The target is an archaeal lipoate-protein ligase, or possibly one domain of it.

Target sequence: MKKEVTTKKAGGKLLRVKVDYTGDTINNVVLGGDFFMHPEEKIEELENSLKNTKVADVKKRVYEVVDGVVLYGVDADTIVESVLEAAK

Starting antibody Fv, numbered sequentially along each chain: VH: QVQLVQSGGEVKKPGASVKVSCKASGYTSTQLSISWVRQAPGQGLEWMGWISTRFDEAKYAQKVQGRVSMTIDTHTSTANMELRSLRSDDTAVYYCAKTVIDHNEKGDFLYMHVWGQGTTVTVSS VL: DVVMTQSPLSLPVTLGQPASISCRSSQSFNGELAKLLLSWFQQRPGQSPRRLIYKASIRDSGVPDRFSGSGSGTDFTLKISRVEAEDVGVYYCMQSSQSSPTFGGGTKVEIK

Backbone model:
Amino acid sequence: MKKEVTTKKAGGKLLRVKVDYTGDTINNVVLGGDFFMHPEEKIEELENSLKNTKVADVKKRVYEVVDGVVLYGVDADTIVESVLEAAK
Amino acid sequence: QVQLVQSGGEVKKPGASVKVSCKASGYTSTQLSISWVRQAPGQGLEWMGWISTRFDEAKYAQKVQGRVSMTIDTHTSTANMELRSLRSDDTAVYYCAKTVIDHNEKGDFLYMHVWGQGTTVTVSS
Amino acid sequence: DVVMTQSPLSLPVTLGQPASISCRSSQSFNGELAKLLLSWFQQRPGQSPRRLIYKASIRDSGVPDRFSGSGSGTDFTLKISRVEAEDVGVYYCMQSSQSSPTFGGGTKVEIK
């Protein structure tokens, strides 16, 4: 299944999440929108950490990657929520 | 920490082809983007192109369009750049650089951070 | 293509003194967008380039705080507050609009 979710929280930036999933397993995730990460490599590390991951593990994986990362325009909870919504 | 390790230097004749490899060590990902930049002797940096498995996309500088091919083997985390129909003015150090491509709503951006050690290619008759 | 013009081309500096390197874009971008596009690299003799600053003013981890970047629109500056012997090398700016990076011609910093 392939699904896309677009989210914009009040005062935040656009977050677009594309998920390819099978049952409760996420095969691949692509993050986009008009937010930024510092350091910038973390967006790729985050997508990679979610590859072939159980839906139940998404929150843990996101928080592990973004620890110490500066997020401009989104927060970790919004990323988790959007990935989980896209994998419904 | 990511490191980029490039293949050894090569001497080629005009009209030949060269393939330079770039292995990303300390990084296991199918989401890899790599830029190639060259530097002729005593000259500045010239971007040649990038390839991204994150977007299944490549872009080449117009100056080398039609002569260059870039690939990534995601199982070995190895990028390859092939430059064909070599000319003497292709003599340069060829660098790979770990790249982040950002197709943002505000515009398209590219960031290069970690660089390989460089591969010297000499084209002479 | 966007042309990035650096000045000076050669910058001899006395140890402990400040240095300033200019980078100018041939195209005008929105000021905040222009910042997002700009990076600075150092290439020490015989070495590959090393990124110092990206997004015009953000220093990479491990880059000494004597390096700072500023600017917007078409004009950008890299400053070294007190030049040290290890700062010898060529400095390049780079813009990346349309994911099509172009580099400035370089500024060679030397100790006189």

All structures and outcomes here come from computation, not from experiment.

## Step 1: VH His103

Changing VH histidine 103 to aspartate, in CDR-H3, ranks worse than the starting design. The histidine only grazes the target's Gly33, and with aspartate the complex cannot be modelled with confidence. An added negative charge may suit this loop poorly, but there are no reliable contacts to test that idea.

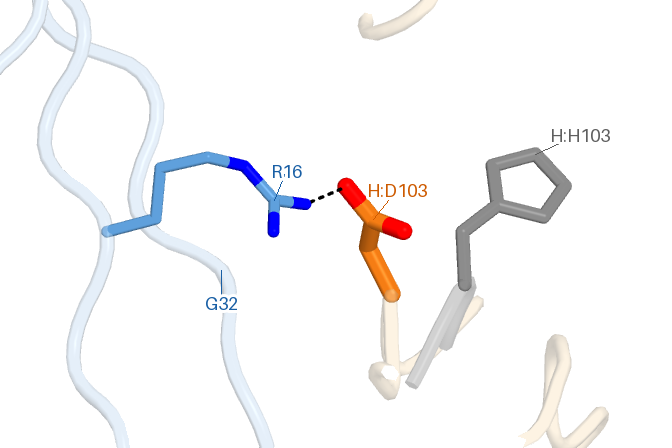
VH histidine 103 to aspartate near the target's Arg16 and Gly32, with the old side chain gray, the new one orange and target residues blue. Only one of the repeated predictions is pictured each time, with dashes for its possible hydrogen bonds; a bond that most other predictions lack is treated as absent in the text.

## Step 2: VH Asn104

Next door, VH asparagine 104 to histidine is expected to hurt. The asparagine hydrogen-bonds to the target backbone at Gly33 and Phe35 and rests against Asp34 and Phe36. A rigid ring may be unable to reproduce those bonds, although the variant yields no dependable model. The starting design remains the incumbent, the best so far.

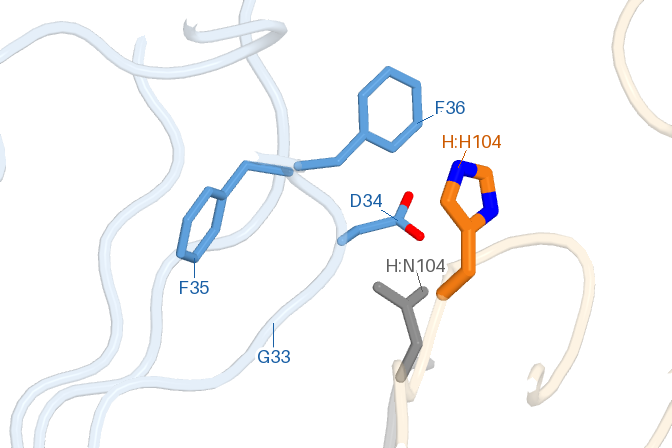
VH asparagine 104 to histidine, with the target's Gly33, Asp34, Phe35 and Phe36.

## Step 3: VH Asp102

The substitution of VH aspartate 102 to methionine ranks better and gives a new incumbent. The aspartate hardly reaches the target's Phe36, whereas methionine lies against Phe35 and Ile43. A flexible, nonpolar side chain plausibly suits this hydrophobic patch better than a charge that prefers water.

The surroundings adjust too. VH Phe55 meets the target's Val30, and the backbone hydrogen bond to Gly33 passes from VH Glu105 to VH His103. VH Asn104 gains a hydrogen bond to the target's Asp34 while leaving Phe36.

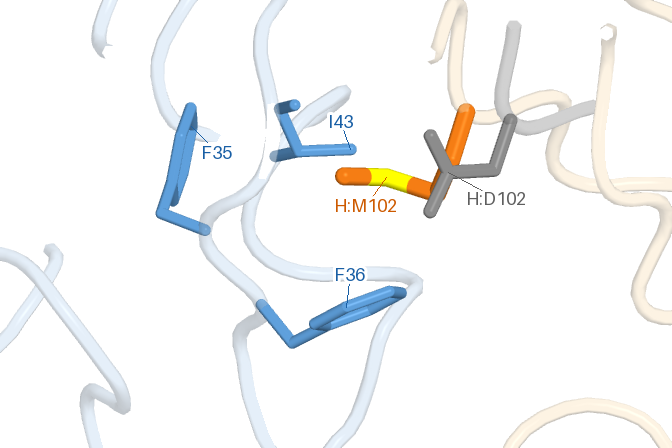
VH aspartate 102 to methionine, with the target's Phe35, Phe36 and Ile43.

## Step 4: VH Gln31

In CDR-H1, VH glutamine 31 to lysine is expected to help. Glutamine only brushes the target's Glu47 and Lys51. Lysine forms a salt bridge with Glu47, lies along Glu47 and Asn48, and hydrogen-bonds to Asn28 and the backbone of Val29. Its length and positive tip seem well matched to a site where an acidic helix adjoins a strand. VH Met102 also picks up the target's Phe36, and the lysine is carried forward.

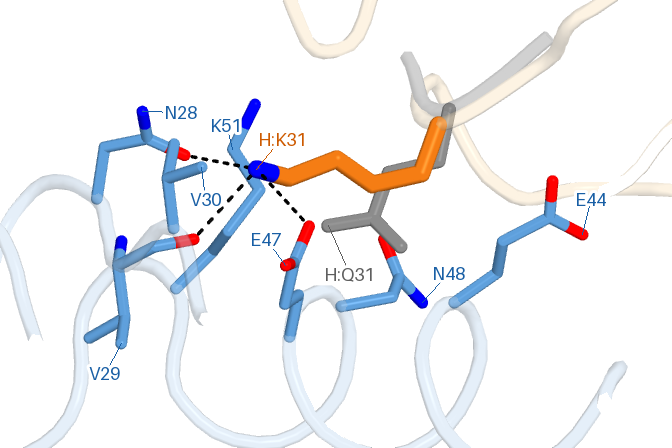
VH glutamine 31 to lysine, with target residues including Asn28, Val29, Glu47 and Asn48.

## Step 5: VH Tyr111

The design ranks worse when VH tyrosine 111 is changed to glycine. The tyrosine, in CDR-H3, leans on the target's Glu40, and glycine offers a backbone hydrogen bond to that residue instead. Packing also disappears between VH Lys31 and the target's Asn48, VH Val100 and Glu41, and VH Met102 and Phe36. Although VH Met102 gains a backbone bond to the target's Gly33, the new bonds apparently cannot replace the ring.

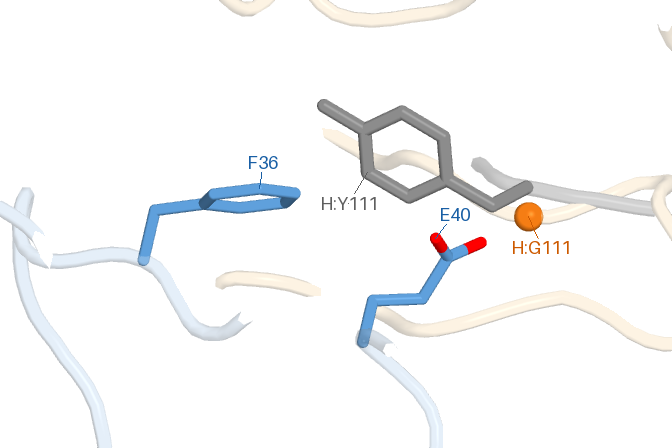
VH tyrosine 111 to glycine, with the target's Phe36 and Glu40.

## Step 6: VH His103

With VH histidine 103 to phenylalanine, the design ranks far worse than the incumbent. Both residues make the backbone hydrogen bond to the target's Gly33, and phenylalanine adds contact with Arg16, Lys18, Val30, Leu31 and Gly32. The contacts alone do not explain the drop, though a nonpolar ring might hinder hydration of the target's charged groups. Touching more of the target need not improve a design.

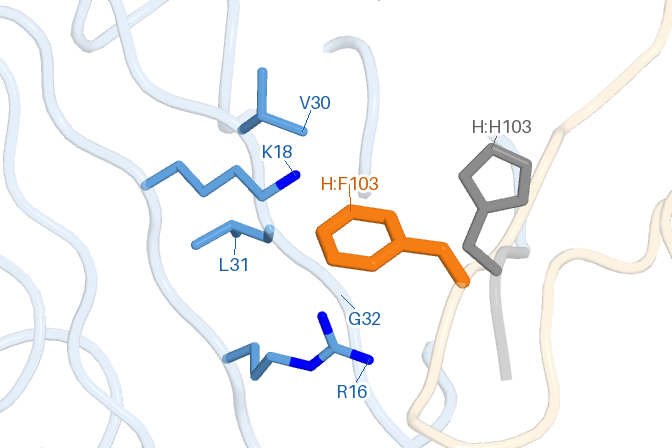
VH histidine 103 to phenylalanine, with the target's Arg16, Lys18, Val30, Leu31 and Gly32.

## Step 7: VH Ser33

VH serine 33 to asparagine, in CDR-H1, is expected to hurt a great deal. Serine scarcely meets the target's Glu44, while asparagine hydrogen-bonds to it. However, VH Ser29 and VH Lys31 both lose their packing against the target's Asn48. The larger side chain may gain its bond by nudging the rest of the loop out of position.

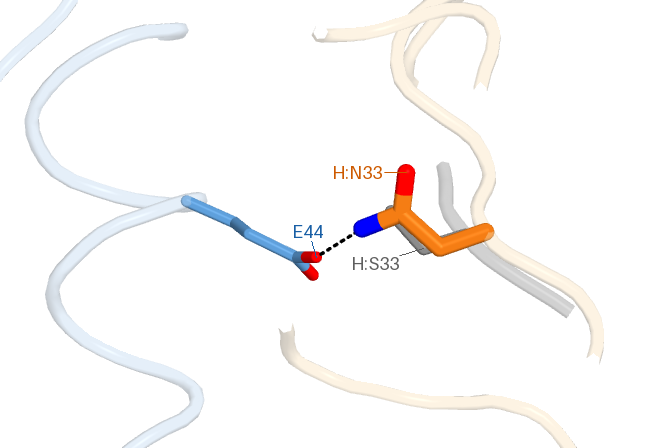
VH serine 33 to asparagine, with the target's Glu44.

## Step 8: VH Phe55

Enlarging VH phenylalanine 55 to tryptophan, in CDR-H2, ranks far worse. Either ring sits against the target's Val30, so the differences lie elsewhere. VL Arg51 loses its salt bridge to the target's Glu40, VH His113 its hydrogen bond to Glu41, and VH Met102 trades Phe36 for Glu40. New contacts from VL Tyr54 to the target's Pro39 and from VL Lys55 to His38 do not compensate. The bulkier ring may shift how the whole Fv is seated.

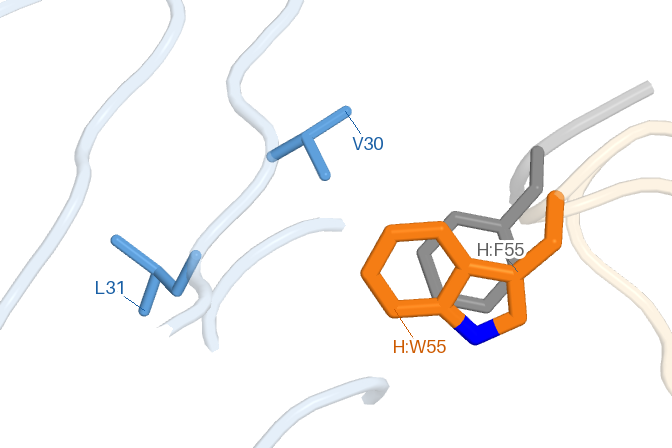
VH phenylalanine 55 to tryptophan, with the target's Val30 and Leu31.

## Step 9: VH Glu105

Shortening VH glutamate 105 to serine, in CDR-H3, ranks better. The glutamate makes a salt bridge with the target's Arg16, but it also presses against Asp34, another acid. Serine gives up the bridge and the packing, keeps the backbone hydrogen bond to Asp34, and adds a side-chain bond to it. Replacing a like charge with a hydrogen-bond donor probably outweighs the lost bridge. The incumbent now carries VH Lys31, Met102 and Ser105.

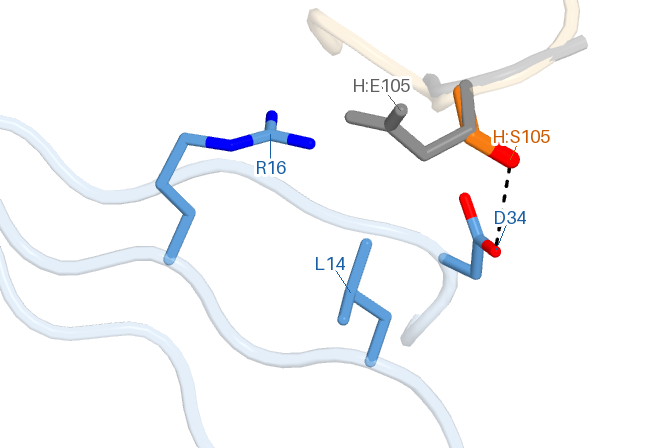
VH glutamate 105 to serine, with the target's Leu14, Arg16 and Asp34.

## Step 10: VL Ile58

In CDR-L2, VL isoleucine 58 to phenylalanine leaves the ranking about where it is. Both side chains rest on the target's His38, and VH Arg54 gains contact with Glu44. An aromatic ring appears to offer nothing over a branched hydrocarbon here, so isoleucine stays.

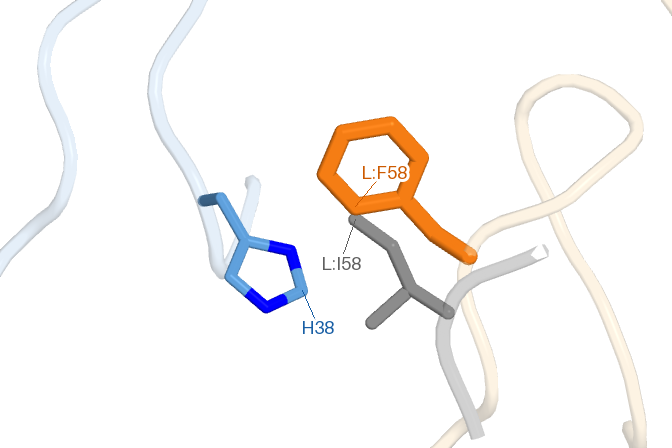
VL isoleucine 58 to phenylalanine, with the target's His38.

## Step 11: VL Ala34

Changing VL alanine 34 to isoleucine is expected neither to help nor to hurt. Although the position belongs to CDR-L1, neither residue makes lasting contact with the target. The extra nonpolar surface seems to have no partner, and the incumbent stands.

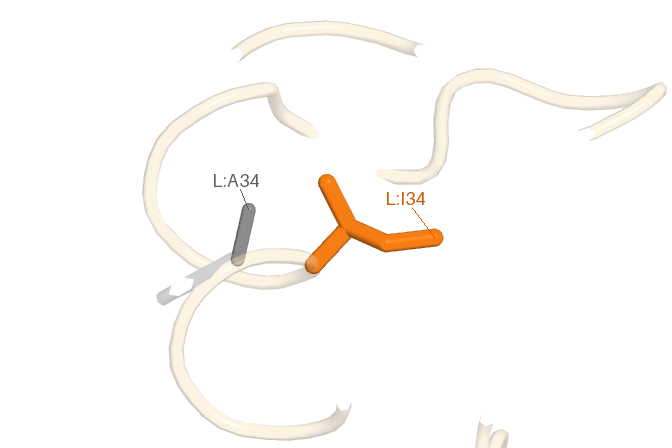
VL alanine 34 to isoleucine, with no target residue near enough to show.

## Step 12: VH Asn104

VH asparagine 104 to arginine ranks about level with the incumbent and is not kept. By now the asparagine hydrogen-bonds to the target's Asp34 and lies against it. Arginine forms a salt bridge with Asp34, bonds to its backbone and reaches Phe36. The cost of ordering and dehydrating a long, charged side chain may cancel these gains. Since arginine is tolerated, size alone is unlikely to explain the earlier histidine result.

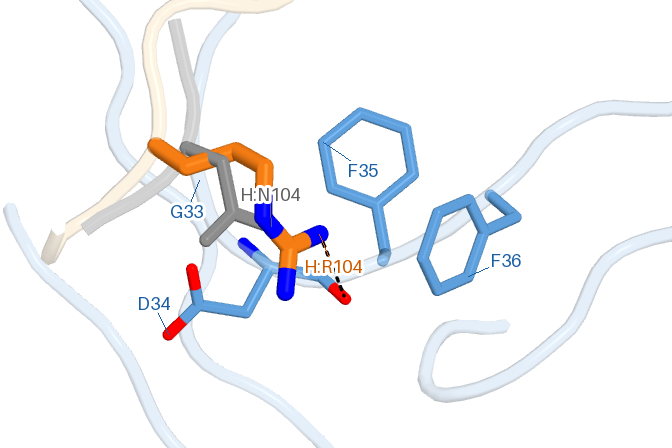
VH asparagine 104 to arginine, with the target's Gly33, Asp34, Phe35 and Phe36.

## Step 13: VH Lys98

The charge reversal of VH lysine 98 to aspartate is expected to hurt badly. Lysine, at the base of CDR-H3, forms a salt bridge with the target's Glu44, whereas aspartate holds no stable contact and is probably repelled by the acidic helix. VH Arg54 takes up a bridge to that glutamate, but this does not rescue the design. VH Lys31 also loses its packing on the target's Glu47 and Asn48, and VH His103 its backbone bond to Gly33.

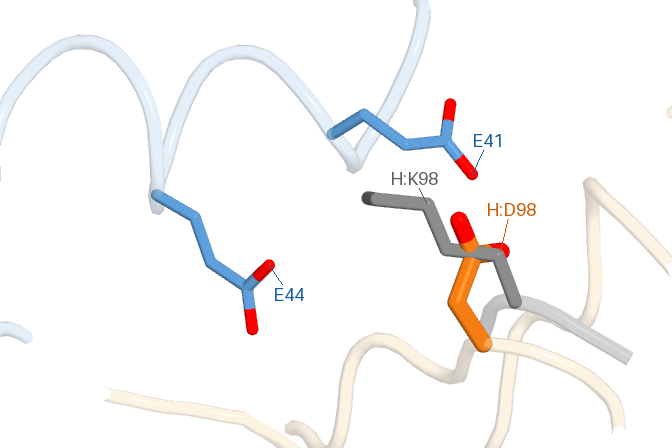
VH lysine 98 to aspartate, with the target's Glu41 and Glu44.

## Step 14: VH Tyr111

Tried on the incumbent that contains VH Ser105, VH tyrosine 111 to glycine ranks far worse. Packing on the target's Glu40 again gives way to a backbone hydrogen bond. This time VH Asn104 loses its packing on the target's Asp34 and VH Ser105 its hydrogen bonds there, despite gains such as a bond from VH Tyr27 to Glu44. Losses away from the substitution in both backgrounds suggest that the tyrosine helps hold CDR-H3 in shape.

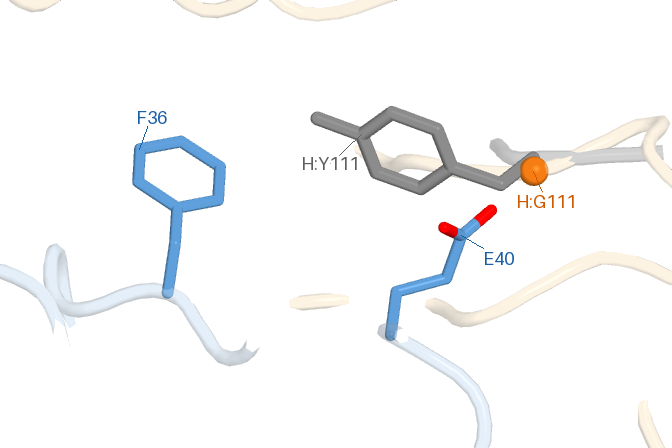
VH tyrosine 111 to glycine in the Ser105 background, with the target's Phe36 and Glu40.

## Step 15: VL Leu36

The ranking hardly moves with VL leucine 36 to isoleucine, in CDR-L1. Leucine touches the target's Phe36 and isoleucine does not, but VL Tyr54 now contacts that ring and may make up the difference. VL Lys55 loses a hydrogen bond to the target backbone at Met37, and VH Asn104 its packing on Asp34, without an evident net cost. Leucine is retained.

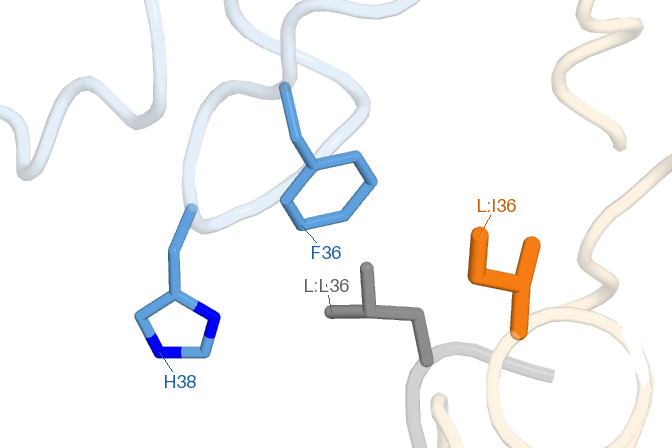
VL leucine 36 to isoleucine, with the target's Phe36 and His38.

## Step 16: VH Thr99

VH threonine 99 to asparagine ranks worse than the incumbent. Both residues only skim the target's Glu44, so direct contacts explain little. Elsewhere, VH Arg54 gains contact with the target's Glu44 and VL Lys55 loses its bond to Met37, but similar changes accompany neutral steps. The branched threonine may support the conformation of CDR-H3.

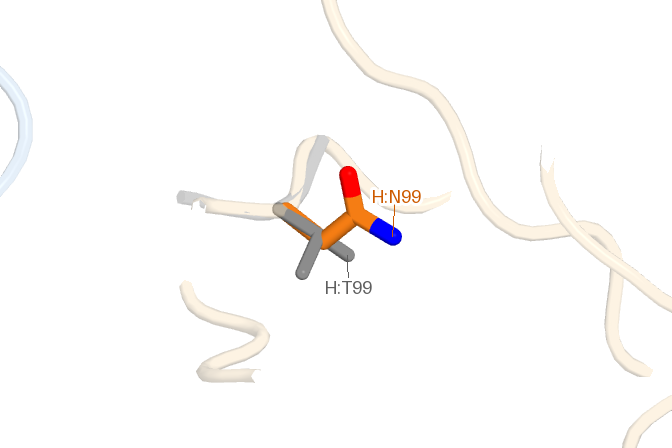
VH threonine 99 to asparagine, with no target residue close enough to appear.

## The resulting design and the target's preferences

The best design is the incumbent from step 9, combining VH glutamine 31 to lysine, aspartate 102 to methionine and glutamate 105 to serine. It ranks far better than the start, and its interface is predicted with confidence.

Its sequence: VH: QVQLVQSGGEVKKPGASVKVSCKASGYTSTKLSISWVRQAPGQGLEWMGWISTRFDEAKYAQKVQGRVSMTIDTHTSTANMELRSLRSDDTAVYYCAKTVIMHNSKGDFLYMHVWGQGTTVTVSS VL: DVVMTQSPLSLPVTLGQPASISCRSSQSFNGELAKLLLSWFQQRPGQSPRRLIYKASIRDSGVPDRFSGSGSGTDFTLKISRVEAEDVGVYYCMQSSQSSPTFGGGTKVEIK

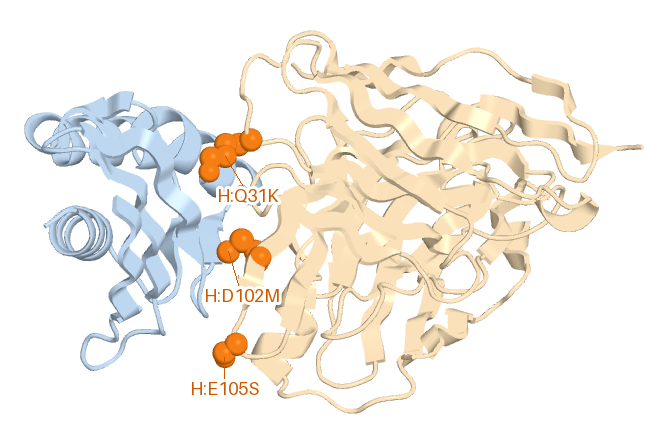
The whole final complex, with the target pale blue, the binder pale orange and the side chains that differ from the start as orange spheres.

The predictions favor positive charge facing the target's acidic helix. VH Lys98 pairs with Glu44, VH Lys31 and Arg54 with Glu47, and VL Arg51 and Lys55 with Glu40. Of these binder positions, only VH 31 and 98 are tested directly, and both prefer lysine to the alternative.

They also favor nonpolar side chains of suitable size: VH Met102 against the target's Phe35 and Ile43, VH Phe55 against Val30, and the ring of VH Tyr111 over Glu40. Along the target's Gly33 and Asp34, the preference is for hydrogen bonding, through the backbone of VH His103, asparagine or arginine at VH 104, and a small, neutral donor at VH 105. VL positions 34, 36 and 58 tolerate the nonpolar alternatives tried.

The predictions argue against acids at VH 98, 102, 103 and 105, and against glycine at VH 111. They also disfavor asparagine at VH 33 or 99, tryptophan at VH 55, phenylalanine at VH 103 and histidine at VH 104. A new contact is most likely to help when it suits the local chemistry and leaves the rest of the interface well seated.